Recognition of ribosomal silencing factor RsfS by a nanobody

RsfS, here from Actinomycetota, is a bacterial protein that keeps the two ribosomal subunits from joining. The site considered is a largely hydrophobic face of its beta sheet, with some charged residues and a border of helices and a loop.

Target sequence: MPATEHATRLTLAAARAAADKKAEHLAAIDVSERLGLTDVFLLASGSNDRHVHAIVDAVDEAMHGAGVKRRTREGFADAHWVLVDYGDVVVHVLQNEDREFYSLERLWKDCPAVELPADLTQPDGPKEDEGGGREDAAS

Starting nanobody sequence: QLQLVESGGGLVQAGGSLRLSCTASGSTYNMGWFRQGPGKEREFVAYISRGGGFKYYADSVKGRFTISRDNAKNTLYLQMNSLKSEDTAVYYCAASDVPIFFYFDVWGKGTRVTVSS

Predicted structure:
Amino acid sequence: MPATEHATRLTLAAARAAADKKAEHLAAIDVSERLGLTDVFLLASGSNDRHVHAIVDAVDEAMHGAGVKRRTREGFADAHWVLVDYGDVVVHVLQNEDREFYSLERLWKDCPAVELPADLTQPDGPKEDEGGGREDAAS
Amino acid sequence: QLQLVESGGGLVQAGGSLRLSCTASGSTYNMGWFRQGPGKEREFVAYISRGGGFKYYADSVKGRFTISRDNAKNTLYLQMNSLKSEDTAVYYCAASDVPIFFYFDVWGKGTRVTVSS
């Protein structure tokens, strides 16, 4: 069974808040059929303690604004691995050094992805190669 | 390589109790229990985070099963009360040494639980 529309809307709100704080490697996984206890896992990464804290705080503010209270949080002080339970959505924020070698394909093998809008899944790399000046000398 | 060894399985009457243990050869982040009943796919039973603040249960066992862990002993437990014939399965311990929530990449060989009516 796919995740509910409510869980999907909460996931998008949390993902946008994380993206606004420049979270990296955003991914959402529909775990509703596998677990039956929550619908979606949202995954995000930050570069250091302060970045992880900013992402977590932004997500918490967005979820509060959507009318959803945090049920529990673990790992915030250490900021290497922060889990936040919002019921239908569980948010996972790690530092990049802790996430780099984890195989998200293993999780996705058994569970479908929740599609995030393309503007939230940040491409890494410059886009200006096409937009450079067109000063080609006549050949 | 991280290794997991389950123990505590056996035959028990419906309504009875049983406690499973799983000893890991080293430190872990995620730990959990899965089970596979006759003719069924493997299904999630219970999850516990490294800090123990996150505990999750499948709806079918909620209120009857309690997951816990002792990190000093690298040991995971599953207390199973009010057992039903539907709980008959091979129970697998699962773990990971990486912090991705609900990610498991090491599995034990399982311990059999049979619940007779």
């Amino acid at each position: 069974m796919p995740a509910t529309e409510h869980a999907t809307r909460l996931t998008l709100a949390a993902a946008r808040a994380a993206a606004d704080k420049k979270a990296e490697h955003l991914a959402a996984i529909d775990v509703s059929e596998r677990l039956g206890l929550t619908d979606v896992f949202l995954l995000a990464s930050g570069s250091n303690d302060r970045h992880v804290h900013a992402i977590v705080d932004a997500v918490d503010e967005a979820m509060h604004g959507a009318g959803v209270k945090r049920r529990t949080r673990e790992g915030f002080a250490d900021a290497h691995w922060v889990l936040v339970d919002y019921g239908d959505v569980v948010v996972h924020v790690l530092q990049n050094e802790d996430r780099e070698f984890y195989s998200l394909e293993r999780l996705w093998k058994d569970c479908p992805a929740v599609e995030l809008p393309a503007d939230l899944t940040q491409p890494d790399g410059p886009k200006e190669d096409e937009g450079g000046g067109r000063e080609d000398a006549a050949s | 390589q991280l290794q997991l060894v389950e123990s505590g399985g056996g035959l028990v009457q419906a309504g009875g109790s049983l406690r499973l243990s799983c000893t890991a050869s080293g430190s872990t982040y995620n730990m959990g229990w899965f089970r596979q009943g006759p003719g069924k796919e493997r299904e999630f039973v219970a999850y516990i985070s490294r800090g123990g603040g996150f505990k999750y249960y499948a709806d079918s066992v909620k209120g009857r099963f309690t997951i816990s862990r002792d990190n000093a002993k690298n040991t995971l437990y599953l207390q199973m009360n009010s057992l039903k014939s539907e709980d008959t399965a091979v129970y697998y311990c699962a773990a990971s040494d990486v912090p991705i929530f609900f990610y498991f990449d090491v599995w034990g060989k399982g311990t059999r639980v049979t619940v007779s009516s």

Residues are numbered sequentially along each chain, not by an antibody scheme, and every replacement is in the nanobody. All structures and outcomes come from computation, and none from experiment.

The first trial puts tryptophan in place of Phe54, in the second binding loop (CDR2), and predicted affinity falls. Neither this variant nor the starting nanobody can be placed reliably on RsfS, so contacts cannot explain the difference. The starting sequence remains the working design.

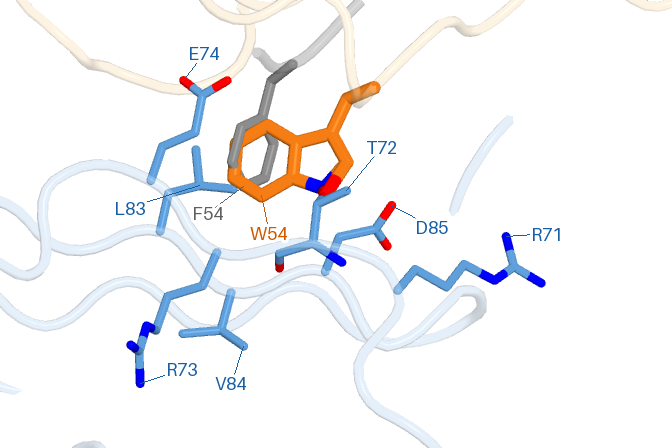
Tryptophan in place of Phe54 near target Thr72, Glu74 and Leu83, with the old side chain gray, the new one orange and target residues blue. Dashes in these pictures mark polar contacts in a single prediction; only those that persist from model to model count as bonds in the text.

The second trial, in the third binding loop (CDR3), puts isoleucine in place of Val98 and phenylalanine in place of Ile100. The pair is predicted to stabilize the complex greatly. A well-defined binding mode emerges, with Ile98 against target Trp81 and Phe100 among target Phe41, Leu43, Trp81, His92, Leu104 and Trp108. A phenyl ring plausibly suits this aromatic-rich pocket between sheet and helix, although the credit cannot be divided between the replacements. Both enter the working design.

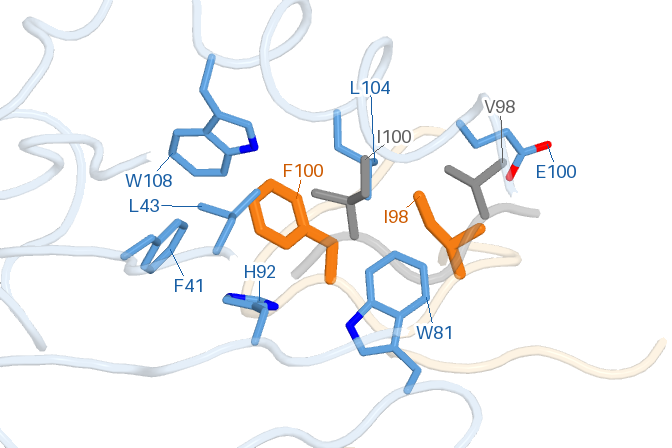
Isoleucine in place of Val98 and phenylalanine in place of Ile100, with target Phe41, Trp81, His92 and Trp108.

Leucine in place of Phe100, the third trial, is expected to hurt. Leucine stays in the pocket and reaches target Leu107, but loses target Phe41 and Leu43, while nanobody Phe54 parts from target Arg73. The smaller side chain seems unable to span the pocket as the ring does.

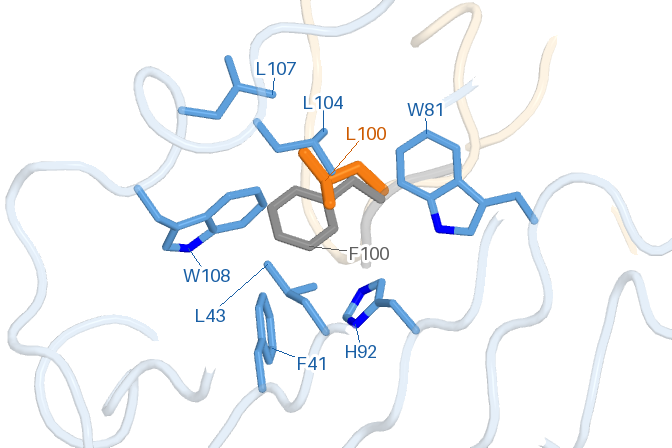
Leucine in place of Phe100, with target Phe41, Leu43 and Leu107.

With leucine in place of Phe54 in the fourth trial, predicted affinity falls sharply. The phenylalanine lies across the target strands bearing Thr72 to Glu74 and Leu83 to Asp85. Leucine gives up Arg73 and Val84 there, and a new contact between nanobody Phe101 and target Thr38 does not compensate. A flat ring probably covers the sheet better.

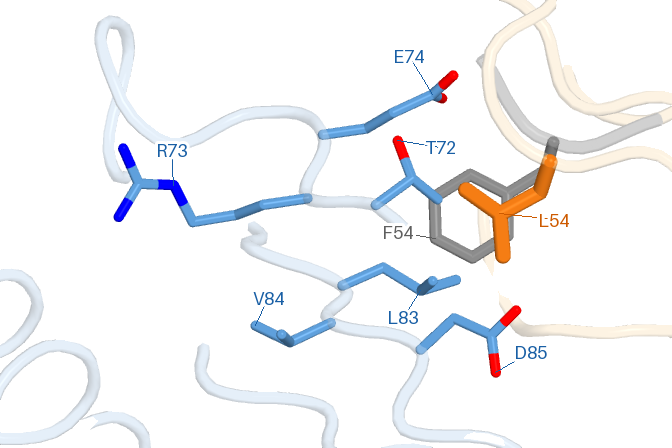
Leucine in place of Phe54, with target Arg73, Leu83 and Val84.

The fifth trial puts valine in place of both Phe100 and Phe101, which is predicted to destabilize the complex severely. In the working design, Phe100 occupies the pocket and Phe101 meets target Phe41, Leu83 and Val90. The variant has no dependable placement, perhaps because such short side chains leave much of this hydrophobic surface uncovered.

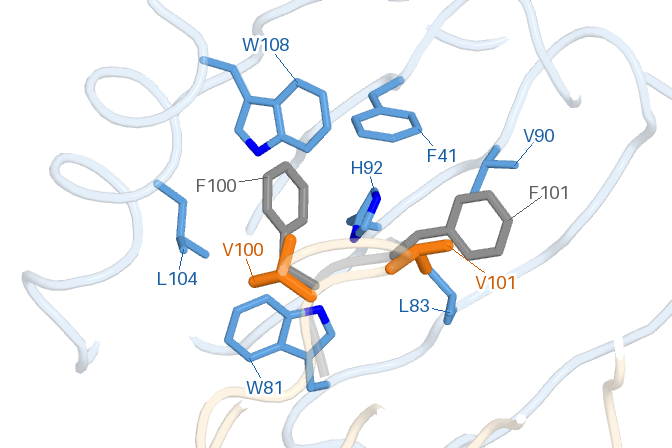
Valine in place of Phe100 and Phe101, overlaid on the working design's pose, with target Phe41, Trp81 and Val90.

In the sixth trial, alanine stands in place of Gly53, and predicted affinity rises. The backbone keeps its hydrogen bonds to target Thr72 and Glu74, and the residue now also rests against Glu74. The added methyl group may bury a little more surface or steady a glycine-rich loop. Ala53 joins the working design.

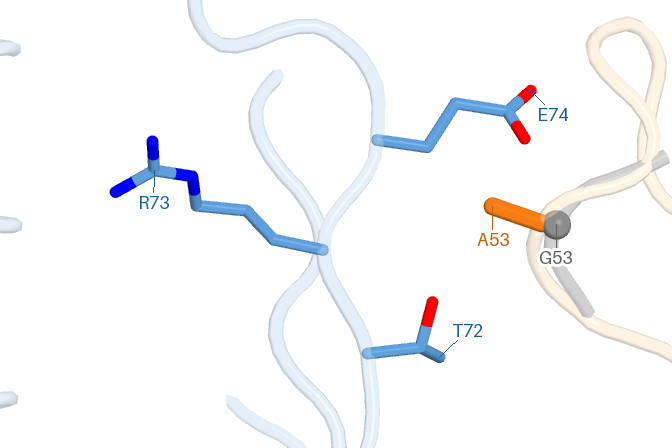
Alanine in place of Gly53, with target Thr72, Arg73 and Glu74.

The seventh trial combines valine in place of Ile98 with leucine in place of Phe102, and is expected to hurt considerably. Position 98 loses target Trp81 and finds no lasting partner. Position 102, which lay against target Leu35 and Leu37, retains only Leu35. Both side chains shrink, and either loss of hydrophobic contact could be responsible.

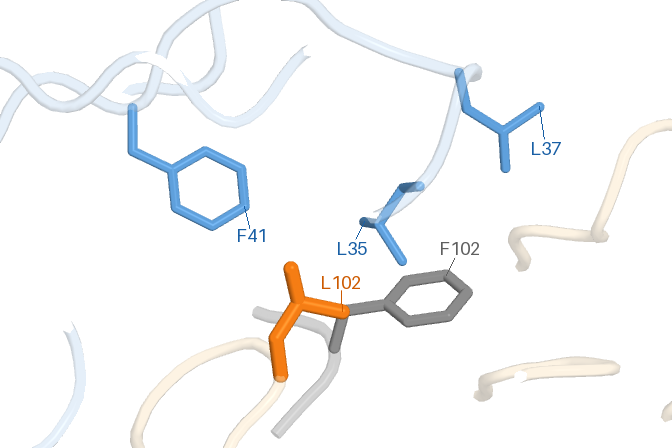
Leucine in place of Phe102, with target Leu35, Leu37 and Phe41.

Leucine in place of Ala53 and tyrosine in place of Phe100 make up the eighth trial, and predicted affinity falls. Leu53 keeps its contacts with target Glu74 but loses the backbone hydrogen bond to target Thr72. Tyr100 gains a hydrogen bond to the backbone of target Leu104 and trades target Leu43 for Leu107. The new bond may be outweighed by the lost one, or by the cost of stripping water from a hydroxyl group.

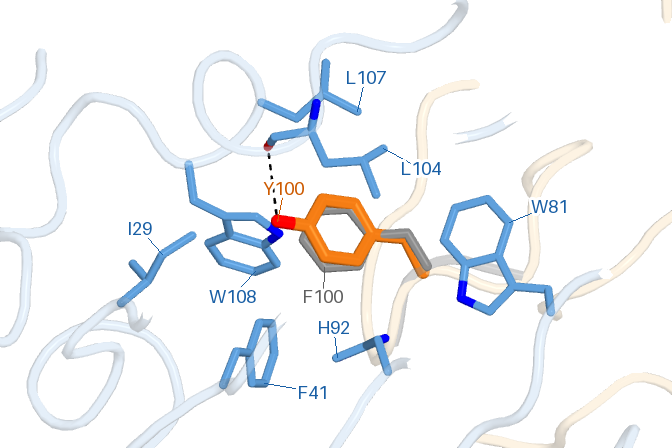
Tyrosine in place of Phe100, with target Trp81, Leu104 and Leu107.

The ninth trial, histidine in place of Gly51 and tryptophan in place of Pro99, is predicted to destabilize the complex strongly. Gly51 makes a backbone hydrogen bond to target Glu74, and Pro99 leans on target Trp81, whereas the variant's position is uncertain. Glycine and proline often set the shape of a turn, so either bulky substitute might distort its loop.

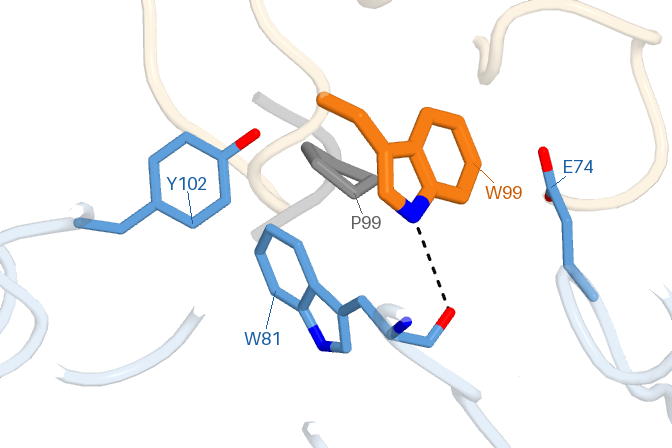
Tryptophan in place of Pro99, with target Glu74, Trp81 and Tyr102.

The tenth trial puts leucine in place of Ile98, and predicted affinity falls steeply. Isoleucine sits against target Trp81, while leucine only grazes target Leu104. Because the two are isomers, the result points to shape: branching next to the backbone may direct isoleucine toward the indole ring.

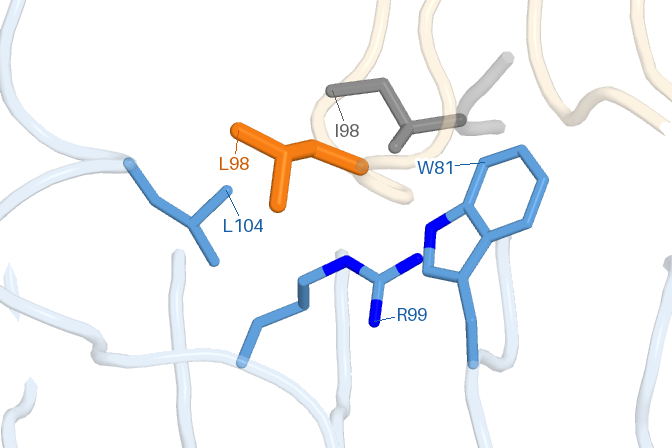
Leucine in place of Ile98, with target Trp81, Arg99 and Leu104.

In the eleventh trial, tryptophan in place of Tyr56 and glutamine in place of Phe102 are expected to hurt badly. Tyr56 touches target Leu37 and hydrogen-bonds to target Asp85, and Phe102 covers target Leu35 and Leu37. No convincing arrangement is found for the variant. Removing the hydroxyl and offering a polar amide to leucines are both plausible causes.

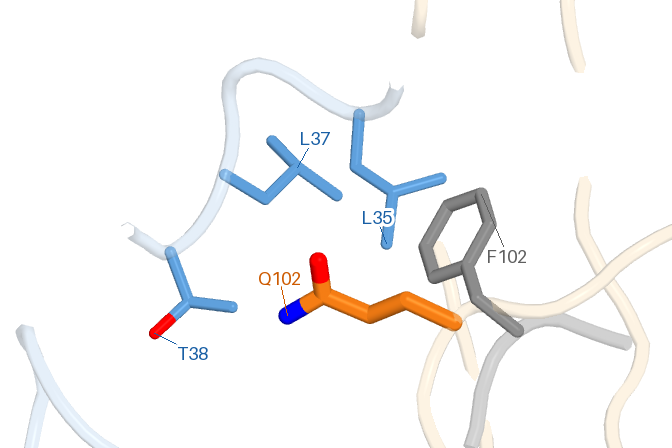
Glutamine in place of Phe102, with target Leu35, Leu37 and Thr38.

Isoleucine in place of Ala53, the twelfth trial, is predicted to destabilize the complex markedly. Isoleucine touches target Thr72, but the backbone hydrogen bonds to target Thr72 and Glu74 disappear, as does the packing against Glu74. Glycine and alanine allow both bonds, and leucine only the one to Glu74, which suggests that bulk, especially near the backbone, holds the loop off the target strand.

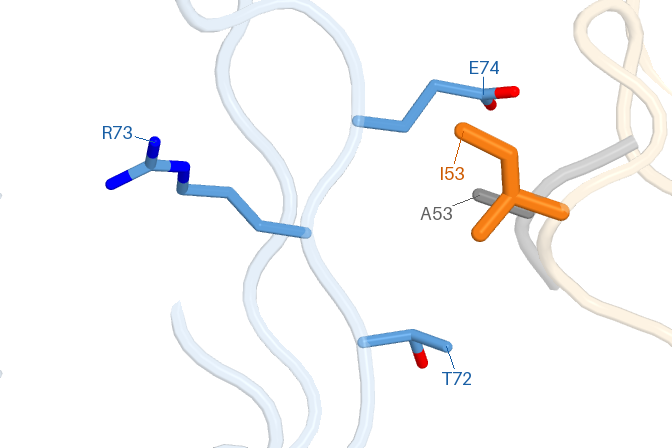
Isoleucine in place of Ala53, with target Thr72, Arg73 and Glu74.

With tryptophan in place of Phe101 in the thirteenth trial, predicted affinity falls a long way. Tryptophan keeps phenylalanine's contacts with target Phe41 and Val90 and adds target Leu35, Leu37, Thr38 and Leu83. These contacts do not explain the loss, though the larger ring may crowd the interface.

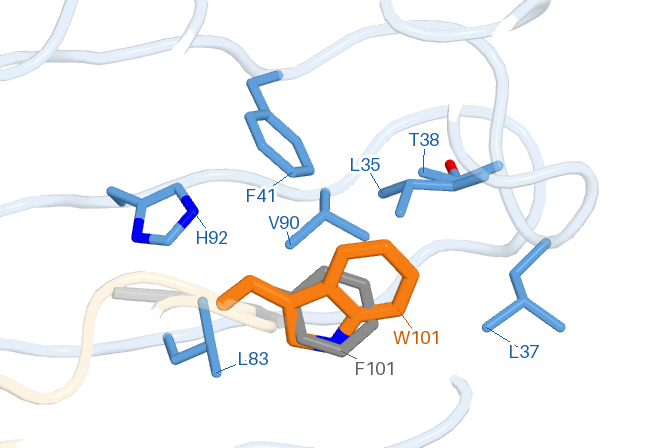
Tryptophan in place of Phe101, with target Leu37, Phe41, Leu83 and Val90.

The fourteenth trial puts glutamate in place of Tyr56 and is expected to hurt greatly. Contact with target Leu37 survives, but the hydrogen bond to target Asp85 is lost. Tyrosine can donate a hydrogen bond to a carboxylate, whereas charged glutamate cannot and probably repels it.

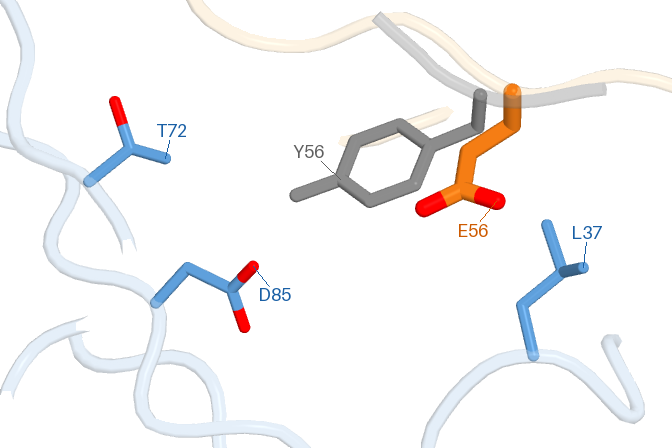
Glutamate in place of Tyr56, with target Leu37, Thr72 and Asp85.

The fifteenth trial pairs asparagine in place of Gly51 with leucine in place of Phe101, and predicted affinity falls heavily. The nanobody no longer settles in a clear orientation, leaving in doubt the bond from position 51 to target Glu74 and the contacts of position 101 with target Phe41 and Val90. Reduced backbone freedom, the missing ring or both may be at fault.

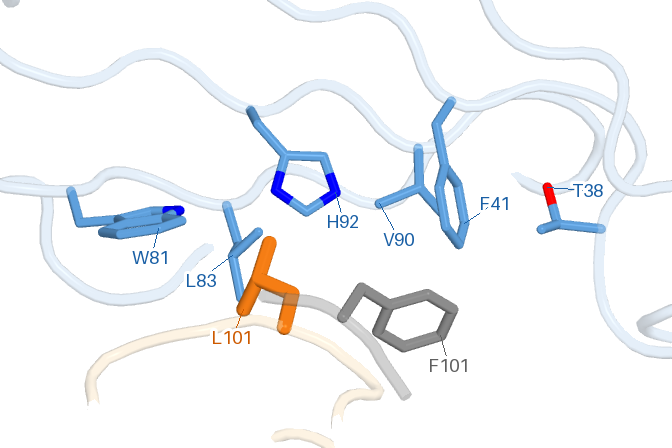
Leucine in place of Phe101, overlaid on the working design's pose, with target Phe41, Leu83 and Val90.

Tryptophan in place of Ile98 and histidine in place of Phe100, the sixteenth trial, are predicted to destabilize the complex severely. The original residues both meet target Trp81, but the variant cannot be positioned with any assurance. Tryptophan may be too large at 98, and histidine too polar for the pocket, although their effects are not separated.

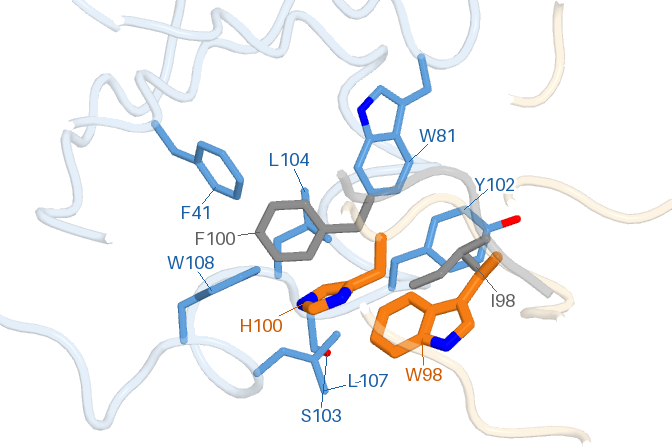
Tryptophan in place of Ile98 and histidine in place of Phe100, with target Phe41, Trp81 and Trp108.

In the seventeenth trial, methionine in place of Pro99 is expected to hurt. Methionine retains proline's contact with target Trp81 and also reaches target Glu74 and Leu83, so the contacts give no reason for the decline. One possibility is that proline's constrained backbone holds its neighbors, Ile98 and Phe100, ready to bind.

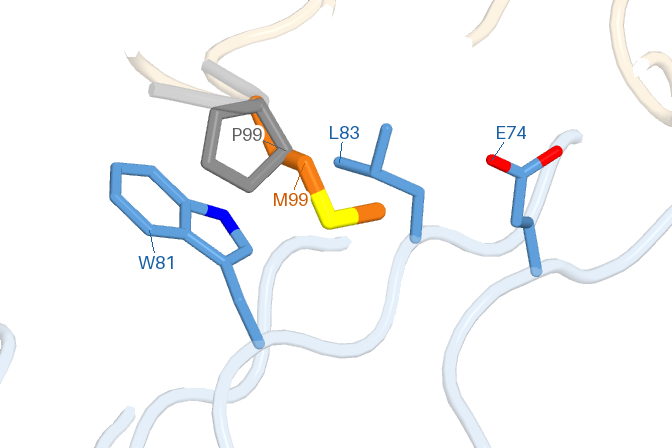
Methionine in place of Pro99, with target Glu74, Trp81 and Leu83.

The eighteenth trial puts tyrosine in place of Gly52 and isoleucine in place of Lys55, and predicted affinity rises. Before and after, position 52 only brushes target Glu74, and position 55 has no persistent contact with RsfS. The contacts leave the gain unexplained, and it cannot be assigned to either replacement alone. Both pass into the working design.

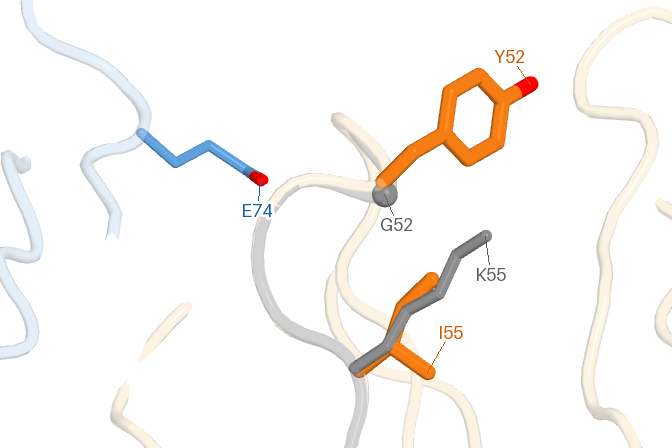
Tyrosine in place of Gly52 and isoleucine in place of Lys55, with target Glu74.

This working design is the best of the series. It differs from the start by Tyr52, Ala53, Ile55, Ile98 and Phe100, its predicted affinity is far higher, and its interface is modelled with confidence.

Final nanobody sequence: QLQLVESGGGLVQAGGSLRLSCTASGSTYNMGWFRQGPGKEREFVAYISRGYAFIYYADSVKGRFTISRDNAKNTLYLQMNSLKSEDTAVYYCAASDIPFFFYFDVWGKGTRVTVSS

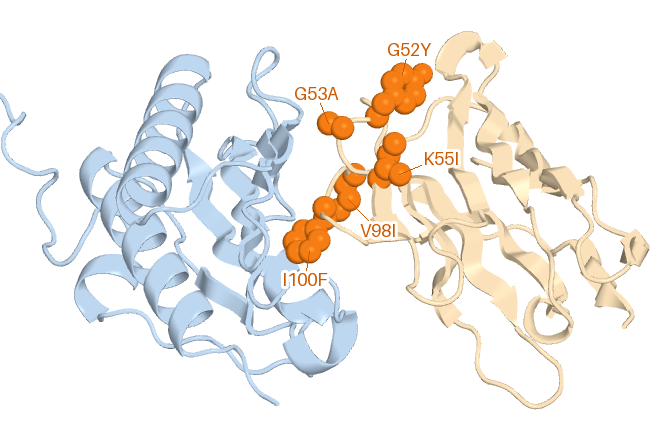
The final complex, with RsfS pale blue, the nanobody pale orange and the side chains that differ from the start as orange spheres.

The predictions favor a binder whose CDR3 fits the hydrophobic face of RsfS closely. Phenylalanine is preferred at 100, in the pocket lined by target Phe41, Leu43, Trp81, His92, Leu104 and Trp108, with isoleucine at 98 and proline at 99 against target Trp81. Phenylalanine at 101 covers target Phe41 and Val90. Nanobody Phe102 meets target Leu35 and Leu37, and nanobody Tyr103 meets target Leu107, though the former is varied only in combination and the latter not at all.

In CDR2, the predictions favor phenylalanine lying across the sheet at 54 and tyrosine at 56 as a hydrogen-bond partner for target Asp85. Small residues make the other polar contacts: nanobody Ser49, Gly51 and Ala53 hydrogen-bond to target Glu74, and the alanine also to target Thr72. Tyrosine at 52 and isoleucine at 55 are favored as a pair, despite little direct contact.

The predictions disfavor bulk at 53, a negative charge at 56, leucine at 54, 98 or 100, and flexible methionine at 99. They also disfavor tryptophan at 101, where touching more of the target brings lower predicted affinity. At this site, matching shape appears to matter more than adding hydrophobic surface.